# Nanobody variants against prophage ps1 protein 07

The target, prophage ps1 protein 07: MKLSELQTIDQNIIKFLAEHRGIDRAVKGKILAQALDIDFRTLQSRIEYLHKQGCAIGSIDNGYFIPTNEDERRAGIIKKQRTGIAINNAVNGYTLAELDWIDQLFKED

The starting nanobody, numbered sequentially along its chain: QLQLVESGGGLVQAGGSMRLSCAASRNIIDYLMGWHRQAPGKQRELVAKIADGFAFYADSVKGRFTISRDNTKNTVYLQMNSLKVEDTAVYYCAARSIHREDEYWGQGTQVTVSS

This is the structural model for those sequences.
């Protein structure tokens, strides 16, 4: 994938972040959206799209950054990874429940 | 701490030009810089903003105003052309940290456009 093949909005996100590499130079998401003149929800949606395309934009509570080493790469996905694990655990519990789970709760043994 | 000082305001005839300057006390490369204005009896409004190579303008000033910055001088400029009476306002320089929730404002400079 070449930069020129991306939508203009995605190109601008990447160009901006390329000047602010490393976890210590994370760009606050709301300020990035303001700097690019887009709304924050749109920015979040484009970041998710870019992740699916293999653009490893780090995401932490303080903002977005371009990882420069493996430690930063891991730090940049931990929150999303934890959410995915929690969702998967909930799906497993739902799937494994017996259909009469509620009746079992009311039984006296 | 970041200090911002505006200059270049004054009286100008409609159709004329004027350049505002905003001198920062420190390097501004990591800031979203902006010009805002407040006309009498109105709310302050964004005029133009710039971060890195990305500049954006309010619809009311597109094609007439240009924001630029010189990082070697820690200065942001607003070139105002084809001025109209409705551009009369106090113009404020603002800086917003890209990395933190820090926001700084200048004291403002008066621009008065006479017909």
């Amino acid at each position: 994938m070449k930069l020129s093949e991306l939508q203009t909005i995605d190109q601008n996100i990447i160009k901006f972040l390329a000047e602010h590499r490393g976890i210590d130079r994370a760009v606050k998401g709301k300020i990035l959206a303001q700097a690019l003149d887009i709304d924050f929800r749109t920015l979040q949606s484009r970041i998710e799209y870019l992740h699916k395309q293999g653009c490893a934009i780090g995401s932490i509570d303080n903002g977005y950054f371009i990882p420069t080493n493996e430690d930063e790469r891991r730090a940049g996905i931990i929150k999303k990874q934890r959410t995915g694990i929690a969702i998967n655990n909930a799906v497993n519990g739902y799937t494994l429940a017996e259909l009469d789970w509620i009746d079992q709760l009311f039984k006296e043994d | 701490q970041l200090q911002l000082v505006e200059s270049g305001g004054g009286l100008v005839q409609a159709g004329g030009s004027m350049r505002l300057s905003c001198a920062a006390s420190r390097n501004i490369i990591d800031y979203l810089m902006g010009w805002h204005r407040q006309a009498p009896g109105k709310q302050r409004e964004l005029v133009a903003k710039i971060a890195d190579g990305f500049a954006f303008y309010a619809d009311s000033v597109k094609g007439r105003f240009t924001i630029s910055r010189d990082n070697t001088k820690n200065t942001v400029y607003l070139q105002m052309n084809s001025l109209k009476v409705e551009d009369t306002a106090v113009y404020y320089c603002a800086a917003r940290s890209i990395h933190r929730e820090d926001e700084y404002w200048g004291q403002g400079t008066q621009v008065t456009v006479s017909s």

All structures and binding effects described here came from computation, not measurement.

## CDR3 and the target's Arg25 to Gln34 stretch

The first variant combined R96K and H99F. In the starting design, the initial reference, Arg96 lay against target Ile31 and hydrogen-bonded to Gln34, while His99 rested on target Arg25 and bonded to the backbone of Ala26. Computed binding went down sharply. The variant could not be placed reliably on the target, so neither mutation's share of the damage was clear.

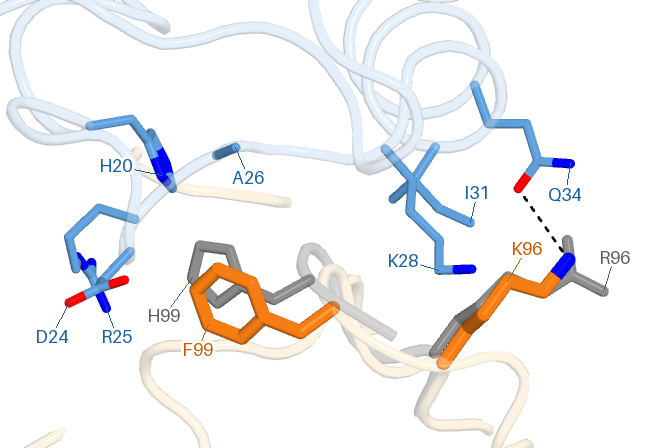
R96K and H99F near target His20, Arg25, Ala26, Ile31 and Gln34, with old side chains in gray, new ones in orange and target residues in blue. Dashes in these pictures mark polar contacts in a single prediction; some don't hold up in repeat predictions, and the text doesn't count them.

S97N and R100T changed two peripheral residues: Ser97 only grazed target Ile31, as Arg100 did target Lys28. The pair was predicted to be beneficial and became the reference. Asn97 and Thr100 stayed just as peripheral, but binder Glu101 gained packing against target Ile31. The loop may have settled differently, or removing a positive charge near target Lys28 may have helped; the two mutations were not separated.

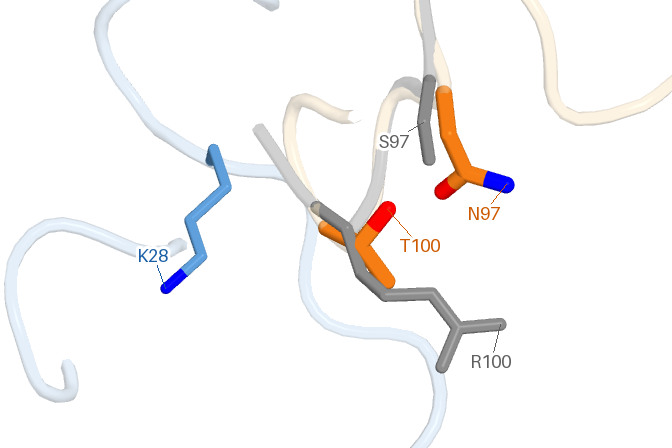
S97N and R100T, shown with target Lys28.

## CDR2 and the target helix bearing Phe16

G53E put a side chain on binder Gly53, which had no lasting contact with the target. The modelled interface deteriorated severely, leaving no dependable binding mode. Lost contacts could not explain this. The CDR2 turn may need a backbone shape that glycine adopts more easily than other residues.

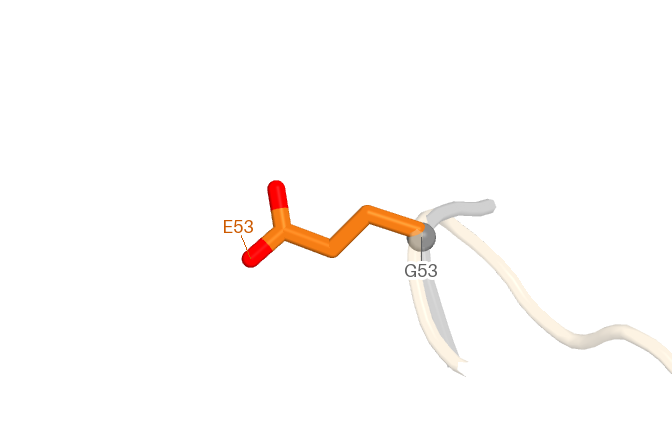
G53E laid onto the reference pose, with no target residue close enough to draw.

D52F and F54L were made together. Binder Asp52 touched target Phe16 and hydrogen-bonded to His20, and binder Phe54 lay across target Asn12, Phe16 and Leu36. This variant was expected to be a much weaker binder. Phe52 met target Phe16 and Glu19 but lacked the hydrogen bond, Leu54 reached only target Asn12, and binder Leu32 lost its packing with target Ile31. Leucine probably could not span the hydrophobic patch that the ring had covered.

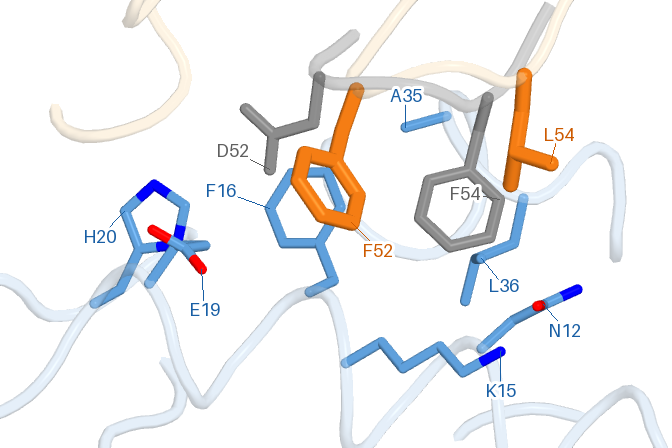
D52F and F54L among target Asn12, Phe16, Glu19, His20 and Leu36.

## Around target Arg25

The next variant carried D30T in CDR1 and T100V in CDR3. Asp30 formed a salt bridge with target Arg25, whereas Thr100 merely brushed target Lys28. The combination was predicted to be strongly deleterious, and no trustworthy complex emerged. Neutral threonine cannot replace a carboxylate in a salt bridge, making D30T the likelier cause, although it was not tested alone.

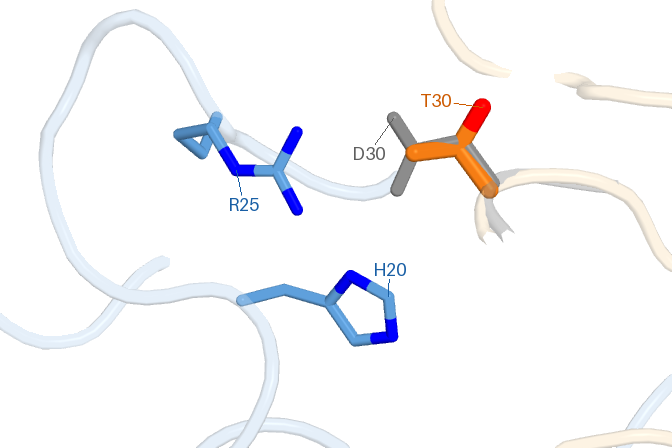
D30T laid onto the reference pose, beside target His20 and Arg25.

H99F was then made by itself. In the current reference, His99 leaned on target Arg25 and hydrogen-bonded to the backbone of Arg25 and Ala26. Computed binding went down. Phe99 lay along target Arg25, Ala26 and Val27, but its ring has no nitrogen to bond with their backbone. Broader packing apparently did not repay the loss of those polar interactions.

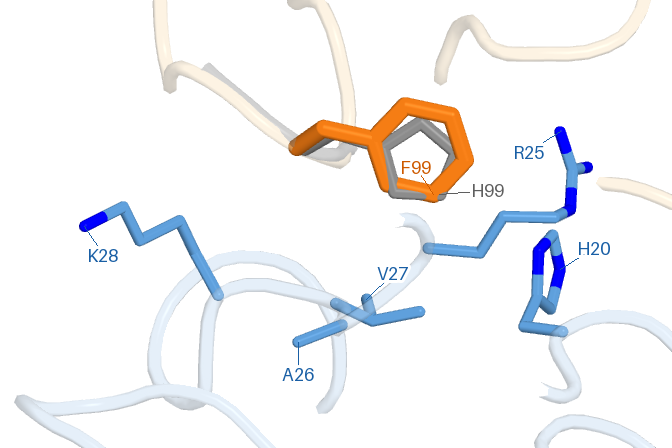
H99F with target His20, Arg25, Ala26, Val27 and Lys28.

## The CDR2 face, from target Phe16 to Asp37

F56H was paired with N97P. Binder Phe56 covered target Leu36 and Asp37, while Asn97 in CDR3 made only glancing contact with target Ile31. The modelled interface deteriorated greatly, and the nanobody's position became uncertain. Histidine may have been too polar a partner for the target leucine, or proline may have distorted the backbone beside binder Ile98, which bonded to the target's main chain.

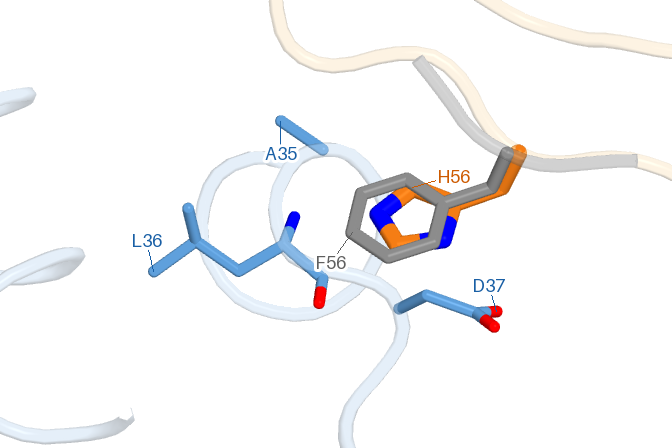
F56H next to target Ala35, Leu36 and Asp37.

D52F on its own replaced the aspartate that touched target Phe16 and bonded to His20. A weaker binder was predicted. Phe52 contacted target Phe16, Glu19 and His20 without a hydrogen bond, and binder His99 lost its bond to the backbone of target Arg25. A bulky nonpolar ring seemed poorly suited to this partly polar site. The decline was smaller than with F54L included, suggesting that the leucine had done harm of its own.

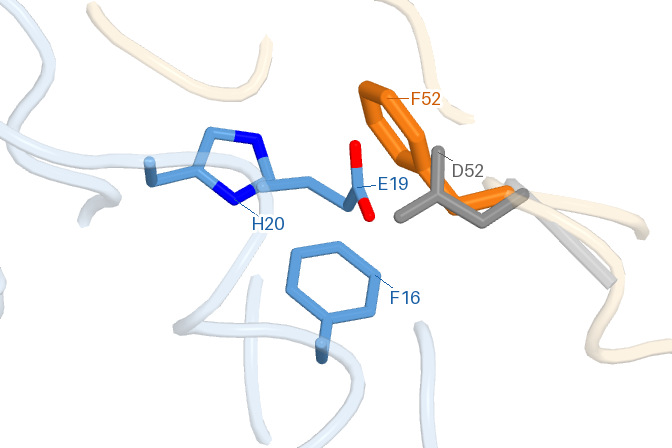
D52F facing target Phe16, Glu19 and His20.

F54W enlarged the binder ring that sat against target Asn12, Phe16 and Leu36. Computed binding fell steeply, with no credible placement for the variant. Together with the leucine result, this suggested a site closely matched to phenylalanine, where being hydrophobic or aromatic was not enough.

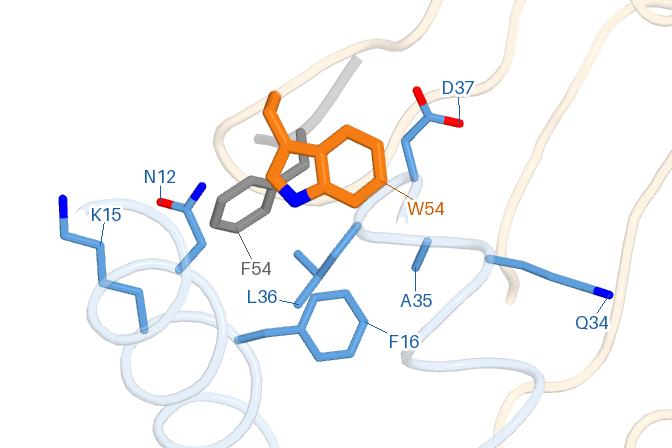
F54W laid onto the reference pose, among target Asn12, Lys15, Phe16, Ala35 and Leu36.

## CDR3 and CDR2 around target Phe16, Lys28 and Ile31

E101A shortened binder Glu101, which rested against target Lys28 and Ile31. The mutation was predicted to be highly deleterious, and the complex was too uncertain to yield contacts. Alanine presumably could not reach either target residue, and it also removed a negative charge that may have complemented the lysine.

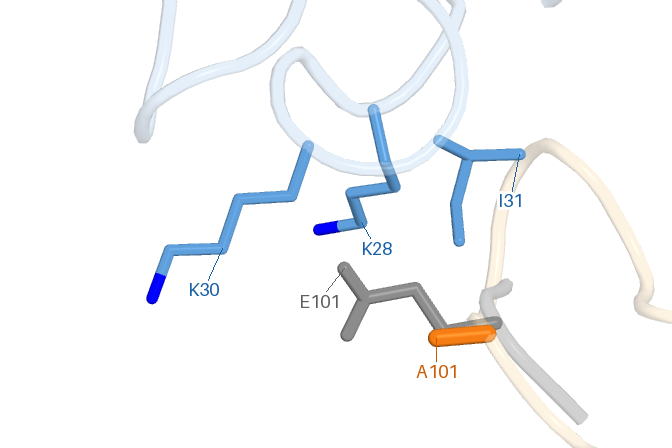
E101A laid onto the reference pose, near target Lys28, Lys30 and Ile31.

F54T and H99L altered both loops. Phe54 had contacted target Asn12, Phe16 and Leu36, and His99 had bonded to the target backbone at Arg25 and Ala26. A far weaker binder was expected, with no well-defined way of docking. Threonine offers much less hydrophobic surface than phenylalanine, and a leucine side chain cannot hydrogen-bond, so either mutation could have contributed.

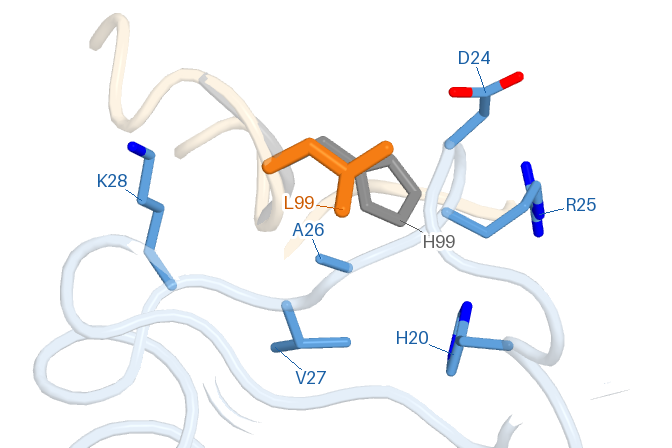
H99L laid onto the reference pose, beside target His20 and Asp24 through Lys28.

D52V came with I98T. Asp52 engaged target Phe16 and His20; Ile98 nestled among target Phe16, His20, Val27 and Ile31, with its backbone bonded to that of target Lys28. Computed binding dropped a long way, and no reliable arrangement was found. The pair plausibly mismatched both sites, removing a hydrogen-bonding group at one and bringing a hydroxyl into largely hydrophobic surroundings at the other.

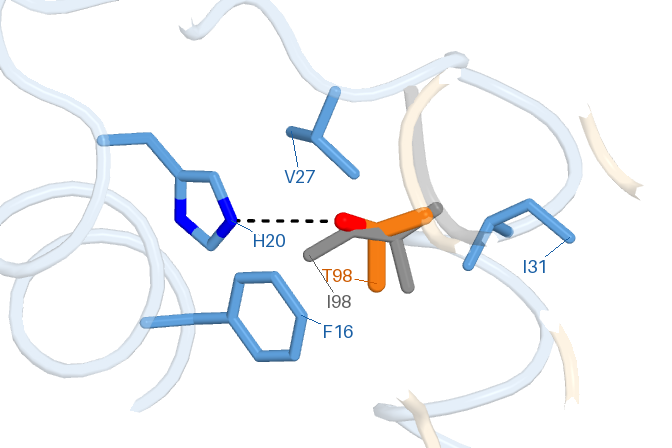
I98T surrounded by target Phe16, His20, Val27 and Ile31.

R96F replaced an arginine that, in this reference, lay on target Ile31 without the earlier bond to Gln34. The modelled interface deteriorated badly, and the new contacts could not be established. A broad, rigid ring may not have fitted where the flexible arginine chain had lain.

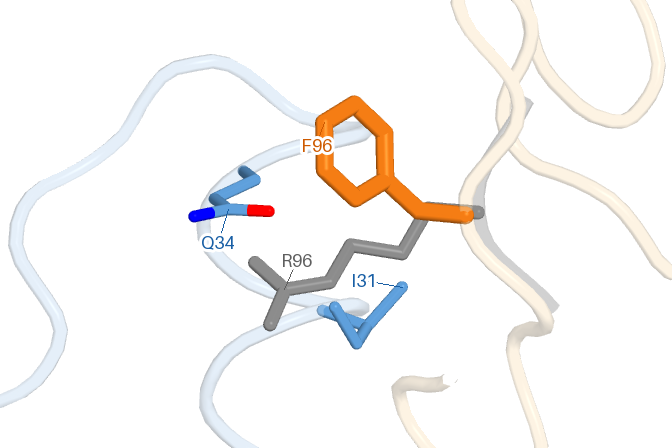
R96F with target Ile31 and Gln34.

E101Y put an aromatic ring in place of the glutamate adjoining target Lys28 and Ile31. The predicted effect was strongly deleterious, leaving the binding mode unresolved. With both alanine and tyrosine disfavored, the position seemed to depend on glutamate's charge, its shape or both.

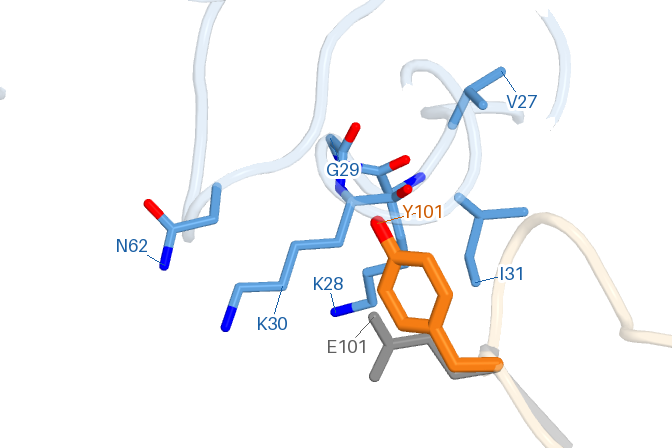
E101Y laid onto the reference pose, near target Val27 through Ile31 and Asn62.

## Binder positions facing target His20 and Ile31

I29G in CDR1 was combined with D52S in CDR2. Ile29 only skimmed target His20, while Asp52 bonded to that histidine and touched target Phe16. Computed binding went up, and both mutations joined S97N and R100T in the reference. Ser52 kept the aspartate's interactions and Gly29 remained marginal, so the contacts did not explain the gain. Removing a negative charge near target Glu19 might have helped, as might greater backbone freedom in CDR1, but neither mutation could be credited alone.

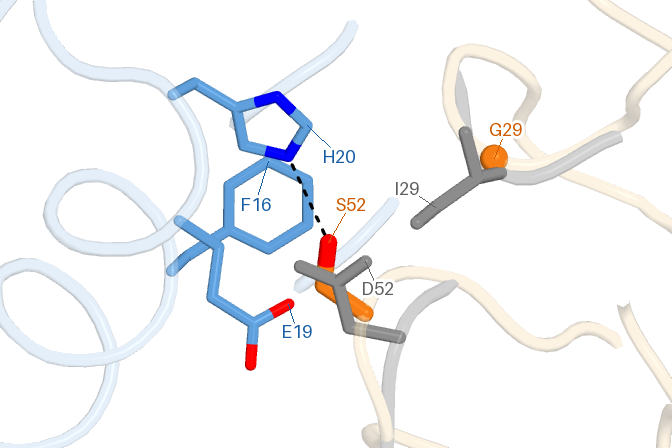
I29G and D52S with target Phe16, Glu19 and His20.

R96I followed. In the new reference, Arg96 contacted target Ile31 and again hydrogen-bonded to Gln34. The modelled interface improved, and this variant became the reference. Ile96 retained the packing with target Ile31 and gave up the hydrogen bond, which was evidently dispensable. A compact aliphatic side chain probably suited this spot better than a ring or a long, charged chain, consistent with the earlier phenylalanine and lysine variants.

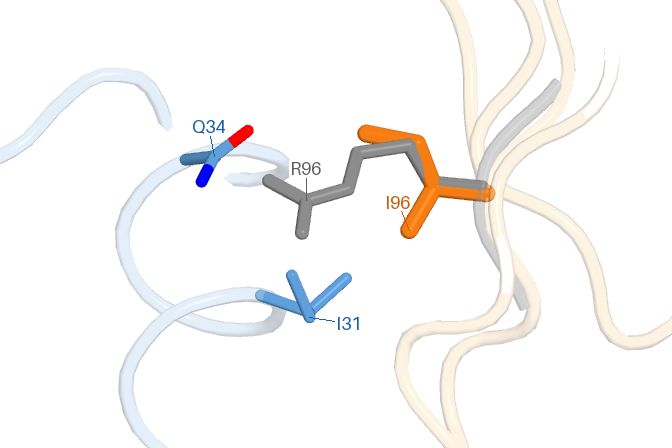
R96I alongside target Ile31 and Gln34.

F54L was next paired with H99Y. Phe54 still spanned target Asn12, Phe16 and Leu36, and His99 still bonded to the backbone of target Arg25 and Ala26. The variant was expected to bind more weakly. Leu54 again reached only target Asn12. Tyr99 hydrogen-bonded to target His20 and Arg25 and lay along Arg25, Ala26 and Val27, but the bond to Ala26 was gone. Reduced packing at position 54 was a likely cost, while the tyrosine's own effect remained unknown.

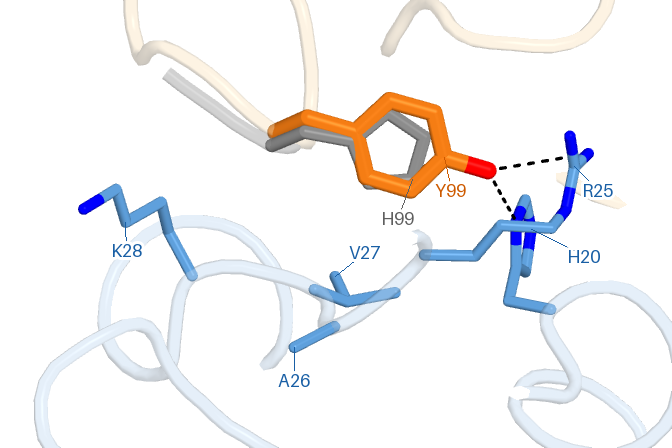
H99Y beside target His20 and Arg25 through Lys28.

S52T added a methyl group to binder Ser52, which by now hydrogen-bonded to target Glu19 as well as His20 and touched Phe16. It was predicted to be deleterious, so serine was retained. Thr52 kept the interactions with target Phe16 and His20 but only pressed against Glu19, without bonding. The extra branch may have prevented the hydroxyl from facing both polar partners.

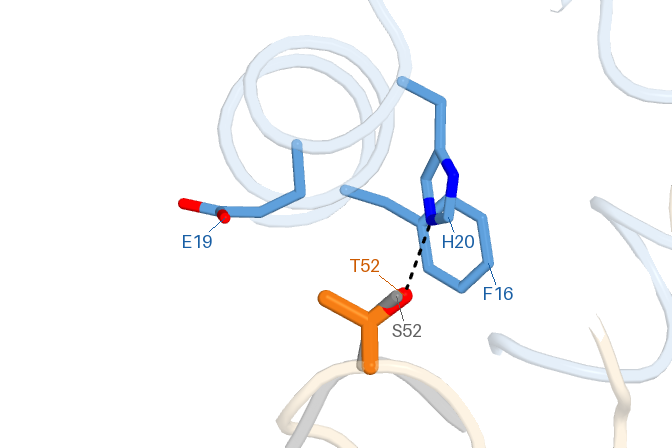
S52T opposite target Phe16, Glu19 and His20.

## The whole interface

The best design was the R96I variant, which carried I29G, D52S, R96I, S97N and R100T and was predicted to be a far stronger binder than the start, with a confidently modelled interface.

Its sequence: QLQLVESGGGLVQAGGSMRLSCAASRNIGDYLMGWHRQAPGKQRELVAKIASGFAFYADSVKGRFTISRDNTKNTVYLQMNSLKVEDTAVYYCAAINIHTEDEYWGQGTQVTVSS

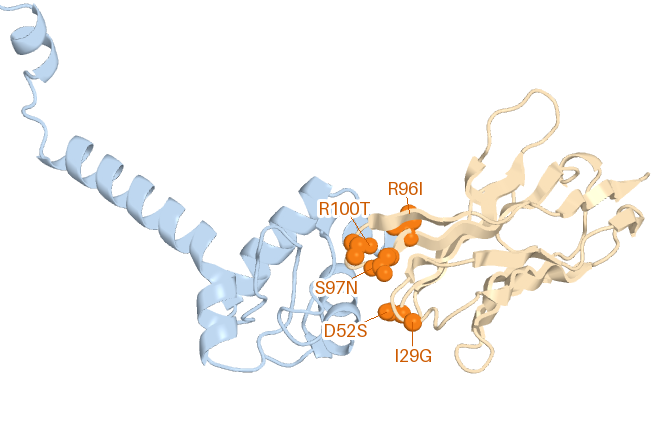
The whole final complex, with the target in pale blue, the binder in pale orange and side chains that differ from the start as orange spheres.

The predictions favored a binder that covered the target's Phe16, Val27, Ile31 and Leu36 with hydrophobic side chains of well-matched shape: isoleucine at binder positions 96 and 98, and phenylalanine at 54 and 56. Binder Leu32 and Ala51 added packing and Lys49 formed a salt bridge with target Asp37, although these positions were never varied.

Around that surface, the favored binder residues were polar: Asp30 opposite target Arg25, a small serine at 52 for target Glu19 and His20, His99 for the target backbone at Arg25 and Ala26, and Glu101 beside target Lys28 and Ile31. Support for binder Asp30, Phe56 and Ile98 was less direct, since they were changed only in paired mutations.

The predictions argued against phenylalanine at binder positions 52, 96 and 99, threonine at 52, a larger or smaller residue at 54, glutamate in place of Gly53, and alanine or tyrosine at 101. At positions 52 and 99 in particular, they favored keeping well-placed hydrogen bonds over touching more of the target.